Client: A loop glutamine of aminodeoxychorismate lyase lies beneath the tail end of a 74-residue minibinder, within reach of both its last helix and the loop that follows.

The target is: MIIFVNGQYVNAKHAVISPYDHGYLYGLGVFETFRIYEGHPFLFNDHYNRLNRAVRELNISWSMSKEEVLAVLEELLERNDLRNAYVRFNVSAGVGEIGLQTEEYTSPTTIVFIKSLPVQDEVIEKTGVILKQTRNTPEGMFRLKSHHYLNNILGKREIGADPDQEGIFLTKEGHVAEGIVSNVFFVKDRRLCTPSLETGILNGITREFVLCMAETYGIQSNVGLFTEDDLFTSEEVFVTNSIQEIVPIKQIGDVVYKGKQGEITSFLAQEYKVYRKTLWKNDELKGMNTLGSAKHQV

The starting binder is: SSGRKLNRNEQLVEAAGKAGKFIRENPDDTNDEEADKVRQLLKESEKKHGNVRFTEKDAEDLWMKVLRDVAQDQ

This is the structural model for those sequences.
Amino acid sequence: MIIFVNGQYVNAKHAVISPYDHGYLYGLGVFETFRIYEGHPFLFNDHYNRLNRAVRELNISWSMSKEEVLAVLEELLERNDLRNAYVRFNVSAGVGEIGLQTEEYTSPTTIVFIKSLPVQDEVIEKTGVILKQTRNTPEGMFRLKSHHYLNNILGKREIGADPDQEGIFLTKEGHVAEGIVSNVFFVKDRRLCTPSLETGILNGITREFVLCMAETYGIQSNVGLFTEDDLFTSEEVFVTNSIQEIVPIKQIGDVVYKGKQGEITSFLAQEYKVYRKTLWKNDELKGMNTLGSAKHQV
Amino acid sequence: SSGRKLNRNEQLVEAAGKAGKFIRENPDDTNDEEADKVRQLLKESEKKHGNVRFTEKDAEDLWMKVLRDVAQDQ
């Protein structure tokens, strides 16, 4: 598999990083994970904008434009003979001296991984497991999609290698937070509910897309603080991420849900398929309803 | 276990762990090679644990679930 490393296309088996890279020494790196559907990087603009905000939060001077990133993705698709893929786009601090650096990182390490992932139209369900491990608090004002994955690894250890399970974190305060690799949604009293960002969760690109779809289709939403009881008394539960799309939850403990037969879940899963080959950003949905505004492109 | 026959779900979990390890260790394998490994693992599990029989759909479903799980973990 050919990957991109700091301006070069290399065989992944021979790629190396410096032992003085602060992405390695101090965990100073962030990433985006997304799919390419028939050459189209779904919601690329939203992923790119979140990546830029994240690198600025780490005081990393990263300067690749959207056009440069897209050129890398096109080259990786060509060199690997792919049309349907997933990407990990990784930016880390780069080489520095041993010690905690306060100055801006001006020579960041950019690594782009790509691998084949077939498009499948069948909705795949999971079971949910409430984790004993709680979700930690972000270091700053909002959660970064960063290299700091110990919390996620400890959660993953509770459920093991079972692809039919997703672990669901609670906060230390007992509020529903997020999955190990996903955001959580549930339907209660005909409202689409999801935990508030004040719980310290990642603002997933797919989470925002689902909320935009709900608004577009007149599905009432409720973003707030929820308990396990709110989850157990709901009609439908699903989780979201950029790789697995919308994943219905059929059961948590002894509580059985509608799963992929849920009306709101199945509707949103079908609409996801309509947009995944064409949308660059969530705001394009607003343009479809309001008929053409240049503001939809930011 | 060596002395206990696994039920269907336990067999799928064991096969998923082995398949996930195989996919992560073989990044240059094709999707067809990955799917073939999953079929092989399920066939071995059938022989080891007796009367549980897995269909082609079971193998495709397991492979896709594992592949998407591995992809999200990266």

Consultant: That glutamine is the target's Q244. All the structures and effects we discuss are predictions from a model, and none has been tested in an experiment.

Client: The binder's K65, in helix 3, lies against target I124 and P163 and forms a salt bridge with D164. How does K65I affect affinity?

Consultant: Predicted affinity decreases. Isoleucine still reaches I124 and P163, but the bridge goes, as does one between binder D69 and target K126. The lysine's charge probably matters here.

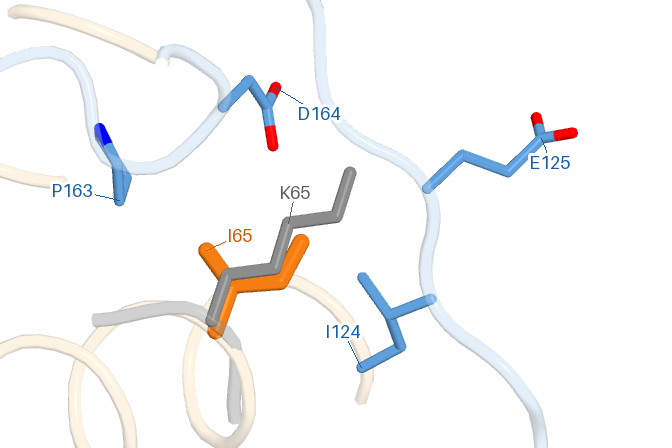
K65I beside target I124, P163 and D164, with the old side chain gray, the new one orange and target residues blue. Each close-up shows one of several predicted models, with close polar atoms joined by dashes; only those that persist from model to model count as bonds in the text.

Client: In the binder's tail, Q72 hydrogen-bonds to the backbone of target V181 and touches N241, I243 and Q244. Suppose Q72L is introduced. What happens?

Consultant: Probably little change in predicted binding, so the start remains the running best. Leucine keeps those neighbours without the hydrogen bond, suggesting that bond adds little overall.

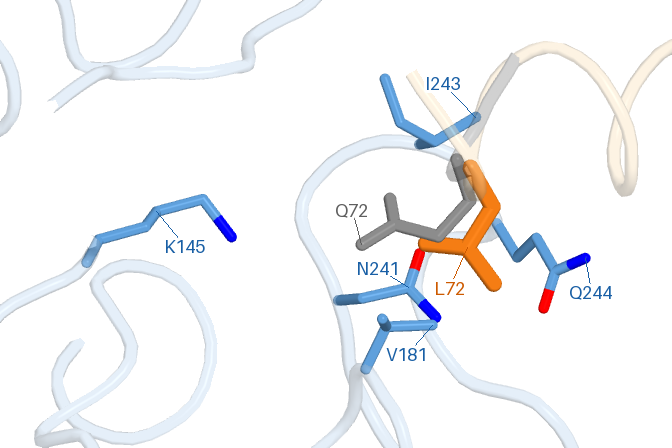
Q72L among target V181, N241, I243 and Q244.

Client: The binder's loop residue P27 only grazes target M1 and K115. Any binding benefit from P27E?

Consultant: None. It is predicted to be a severe liability, and the variant cannot be placed reliably on the target. Such faint contacts don't explain that. Proline restricts the backbone, so it may hold this loop in shape.

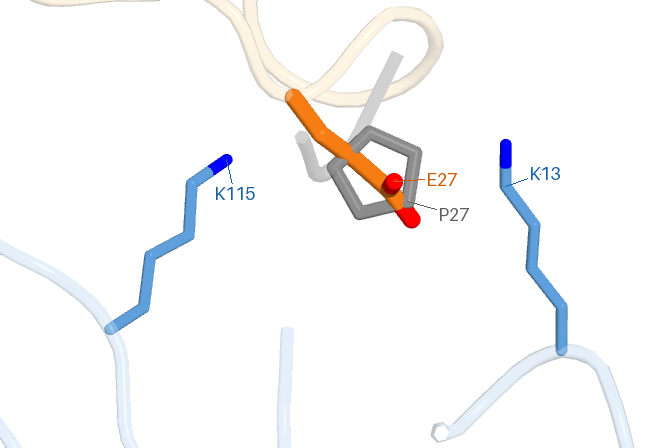
P27E laid onto the earlier design's pose, near target K13 and K115.

Client: Back to binder Q72 and its bond to the target's V181 backbone. How would you classify Q72S?

Consultant: Affinity-enhancing, by prediction, and it becomes the running best. Serine touches V181 and hydrogen-bonds to target Q244, although some contacts with target I124 and K126 lapse elsewhere. Since leucine changes little, a short polar side chain may suit this spot better than a longer one.

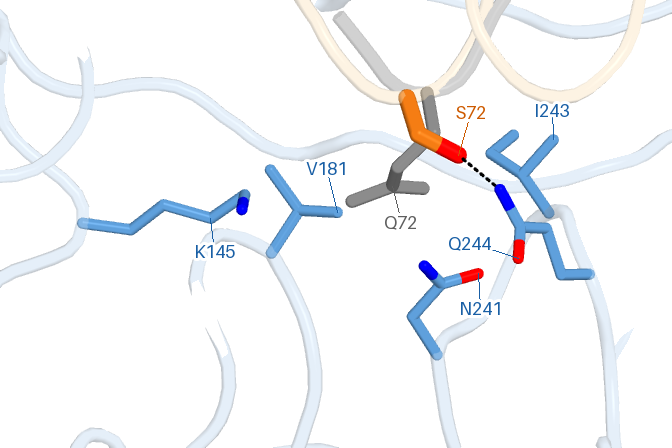
Q72S among target V181, N241, I243 and Q244.

Client: Binder V13, in helix 1, rests against target D162. What does V13I mean for target engagement?

Consultant: Probably no change in modelled engagement, so valine stays. Isoleucine meets the same aspartate, and its extra carbon seems to add little.

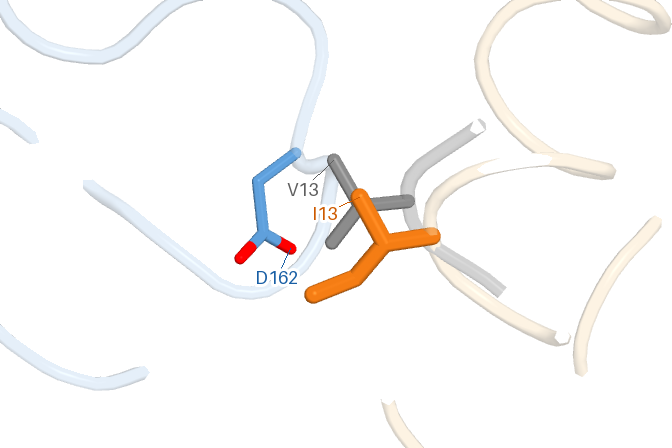
V13I beside target D162.

Client: Binder N31, in helix 2, hydrogen-bonds to target S116 and touches P118. Is N31F a gain, a loss or neutral?

Consultant: A predicted loss. The ring spreads over target S116, L117 and P118 but cannot make the hydrogen bond, and binder E34 loses its salt bridge to target K115. More nonpolar contact apparently fails to repay those polar links.

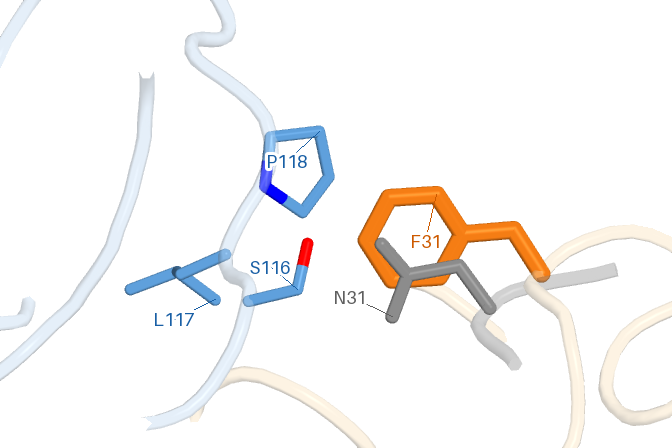
N31F against target S116, L117 and P118.

Client: Binder A71, in helix 3, sits against target Y86. Evaluate the effect of A71K on affinity.

Consultant: Computed affinity decreases. Lysine keeps the Y86 contact and extends to target K115. Bringing one positive side chain up against another is a plausible cost.

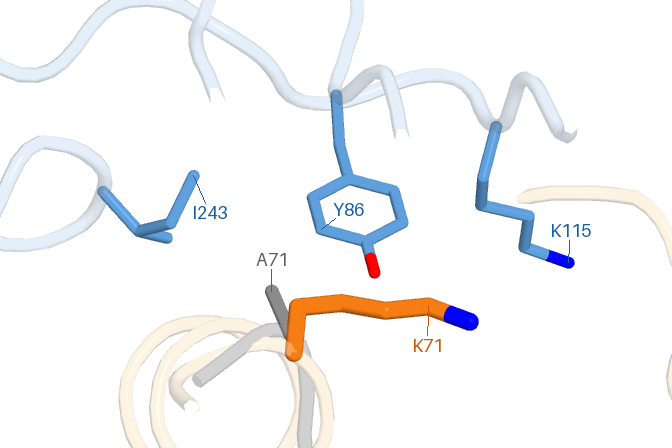
A71K near target Y86, K115 and I243.

Client: On the same helix, binder R68 leans on target Q244 and hydrogen-bonds to its backbone. Suppose this round brings in R68W?

Consultant: Binding is expected to stay about the same, and arginine is retained. Tryptophan gives up the hydrogen bond but touches target I124 as well as Q244, so added packing may offset the loss.

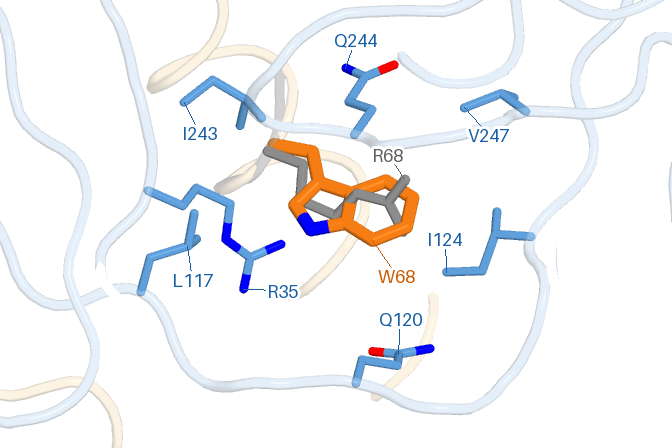
R68W with target I124, Q244 and their neighbours.

Client: Binder N31 bonds to target S116, and binder R68 to the backbone of target Q244. How do you classify N31T/R68S?

Consultant: Affinity-reducing, in the model. Threonine touches S116 without a hydrogen bond and no longer reaches target P118, while serine still bonds to Q244. The lost S116 bond is a suspect, but this round cannot separate the substitutions.

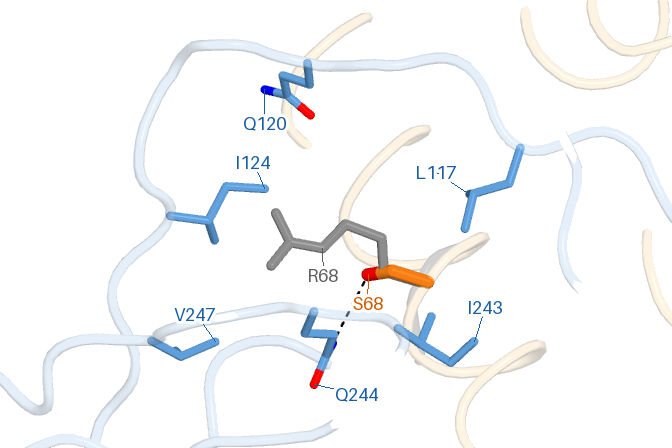
R68S with target I124, I243 and Q244.

Client: Consider binder V13 again, resting on target D162. What consequence do you predict for V13E?

Consultant: Weaker engagement is expected. Glutamate puts a negative charge close to D162, and binder S72 loses its hydrogen bond to target Q244. Because isoleucine is tolerated, repulsion is a likelier cause than size.

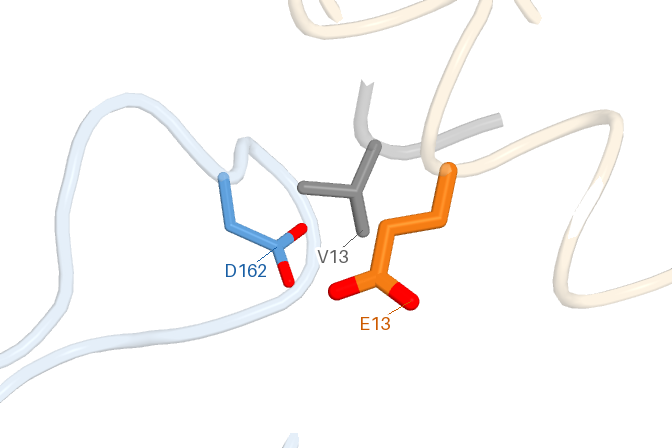
V13E beside target D162.

Client: Binder A16, in helix 1, touches target P163, while D73 in the tail of the running best just brushes target V181. What label does A16F/D73T get?

Consultant: A large predicted loss. Phenylalanine reaches target A161 as well as P163, threonine remains marginal, and binder S72 loses its V181 contact and Q244 hydrogen bond. The ring may shift the binder, or the aspartate's charge may matter. Neither substitution is assessed alone.

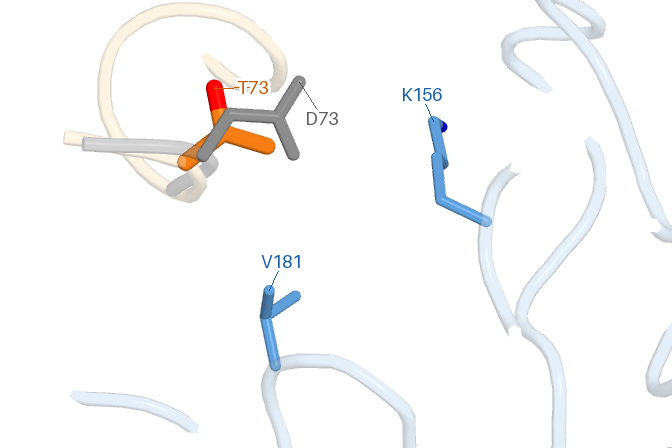
D73T near target K156 and V181.

Client: Binder W63, in helix 3, lies against target P118. Any binding benefit from W63F?

Consultant: No predicted benefit and no harm, so tryptophan stays. The smaller ring makes no consistent target contact. Either this contact is dispensable, or changes elsewhere compensate, such as binder D69 regaining its bridge to target K126.

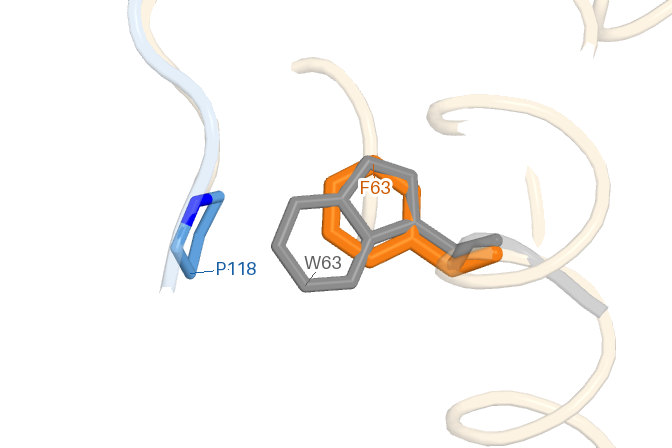
W63F near target P118.

Client: The binder's loop residue D28 hydrogen-bonds to the backbone of target M1, and binder K65 pairs with target D164. Classify D28L/K65L.

Consultant: Strongly affinity-reducing, as predicted. No dependable bound arrangement emerges, so new contacts cannot be described. Leucine side chains can supply neither polar interaction. That fits the K65I result, though each substitution's share is unknown.

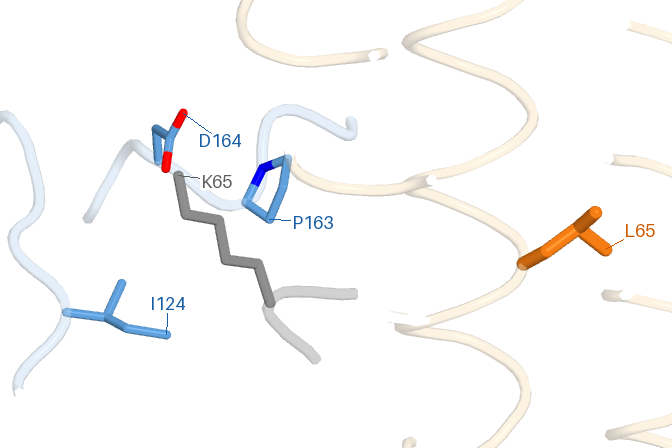
K65L laid onto the earlier design's pose, near target I124, P163 and D164.

Client: Binder N9, in helix 1, has no lasting contact with the target. What follows for engagement from N9K?

Consultant: Stronger engagement is predicted, and N9K joins Q72S in the running best. Lysine forms salt bridges with target D162 and D164, while binder D69 gains links to target K126 and Q244. A long, positive side chain probably suits this acidic loop, the same one that V13E confronts with a like charge.

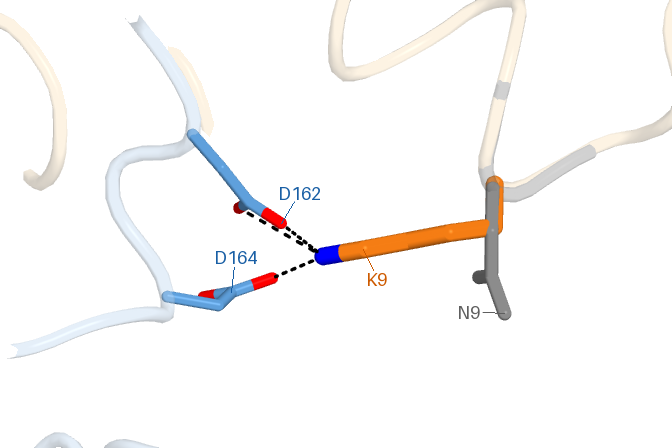
N9K beside target D162 and D164.

Client: The binder's loop residue D29 makes no regular target contact, and binder A71 touches target Y86. Is D29A/A71L a gain, a loss or neutral?

Consultant: A predicted gain, and both substitutions enter the running best. Leucine nestles against target Y86, K115 and L117, whereas alanine only skims K115. Leucine plausibly fills this patch without the charge that A71K brings, but the credit belongs to the pair.

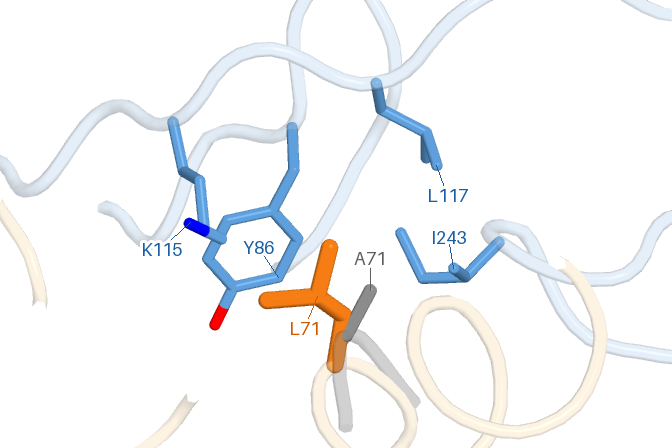
A71L among target Y86, K115, L117 and I243.

Client: Binder V13 still touches target D162, and binder N31 still engages target S116 and P118. How does V13N/N31I affect affinity?

Consultant: Predicted affinity decreases. Asparagine keeps the D162 contact, while isoleucine touches P118 but loses the S116 hydrogen bond. Every variant replacing N31 loses that bond and fares worse, although only N31F isolates the position.

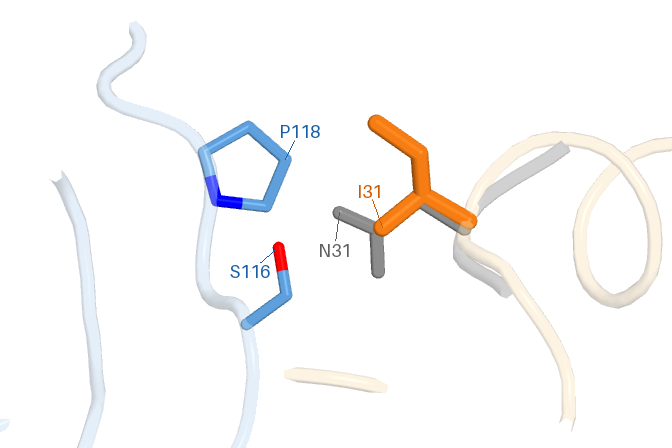
N31I beside target S116 and P118.

Client: Which design is best overall?

Consultant: The one carrying N9K/D29A/A71L/Q72S. It is predicted to be far better than the start, and its interface is modelled with confidence.

Its sequence is: SSGRKLNRKEQLVEAAGKAGKFIRENPDATNDEEADKVRQLLKESEKKHGNVRFTEKDAEDLWMKVLRDVLSDQ

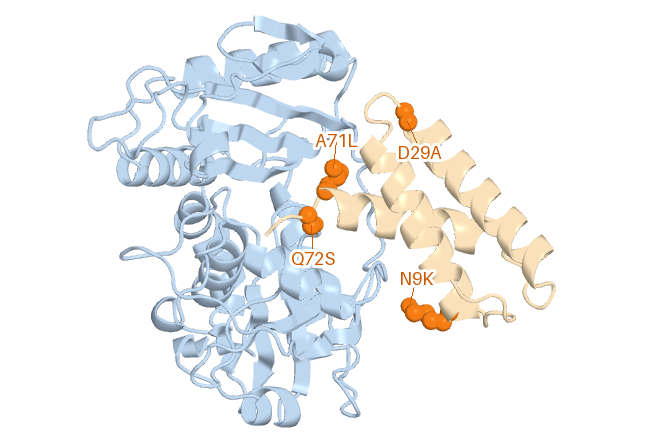
The whole final complex, with the target pale blue, the binder pale orange and the side chains of N9K/D29A/A71L/Q72S as orange spheres.

Client: So what does this target want from a binder?

Consultant: The predictions favor positive charge facing the target's D162 and D164, supplied by lysines at binder positions 9 and 65. They favor a small polar residue at binder position 72, where serine hydrogen-bonds to target N241 and Q244 in the final complex, and asparagine at 31 to bond with target S116. At binder position 71 they lean toward a nonpolar side chain against target Y86, K115 and L117, though leucine's advantage is seen only together with D29A.

Binder P27 is best kept. So, more tentatively, are A16, D28 and D73, whose replacements appear only in pairs. In the final complex, D73 forms salt bridges with target R88 and K145. There is some freedom elsewhere, since V13I, W63F and R68W each leave predicted binding about level. The predictions argue against an acid at binder position 13, lysine at 71, and trading the polar interactions at 31 and 65 for hydrophobic contact.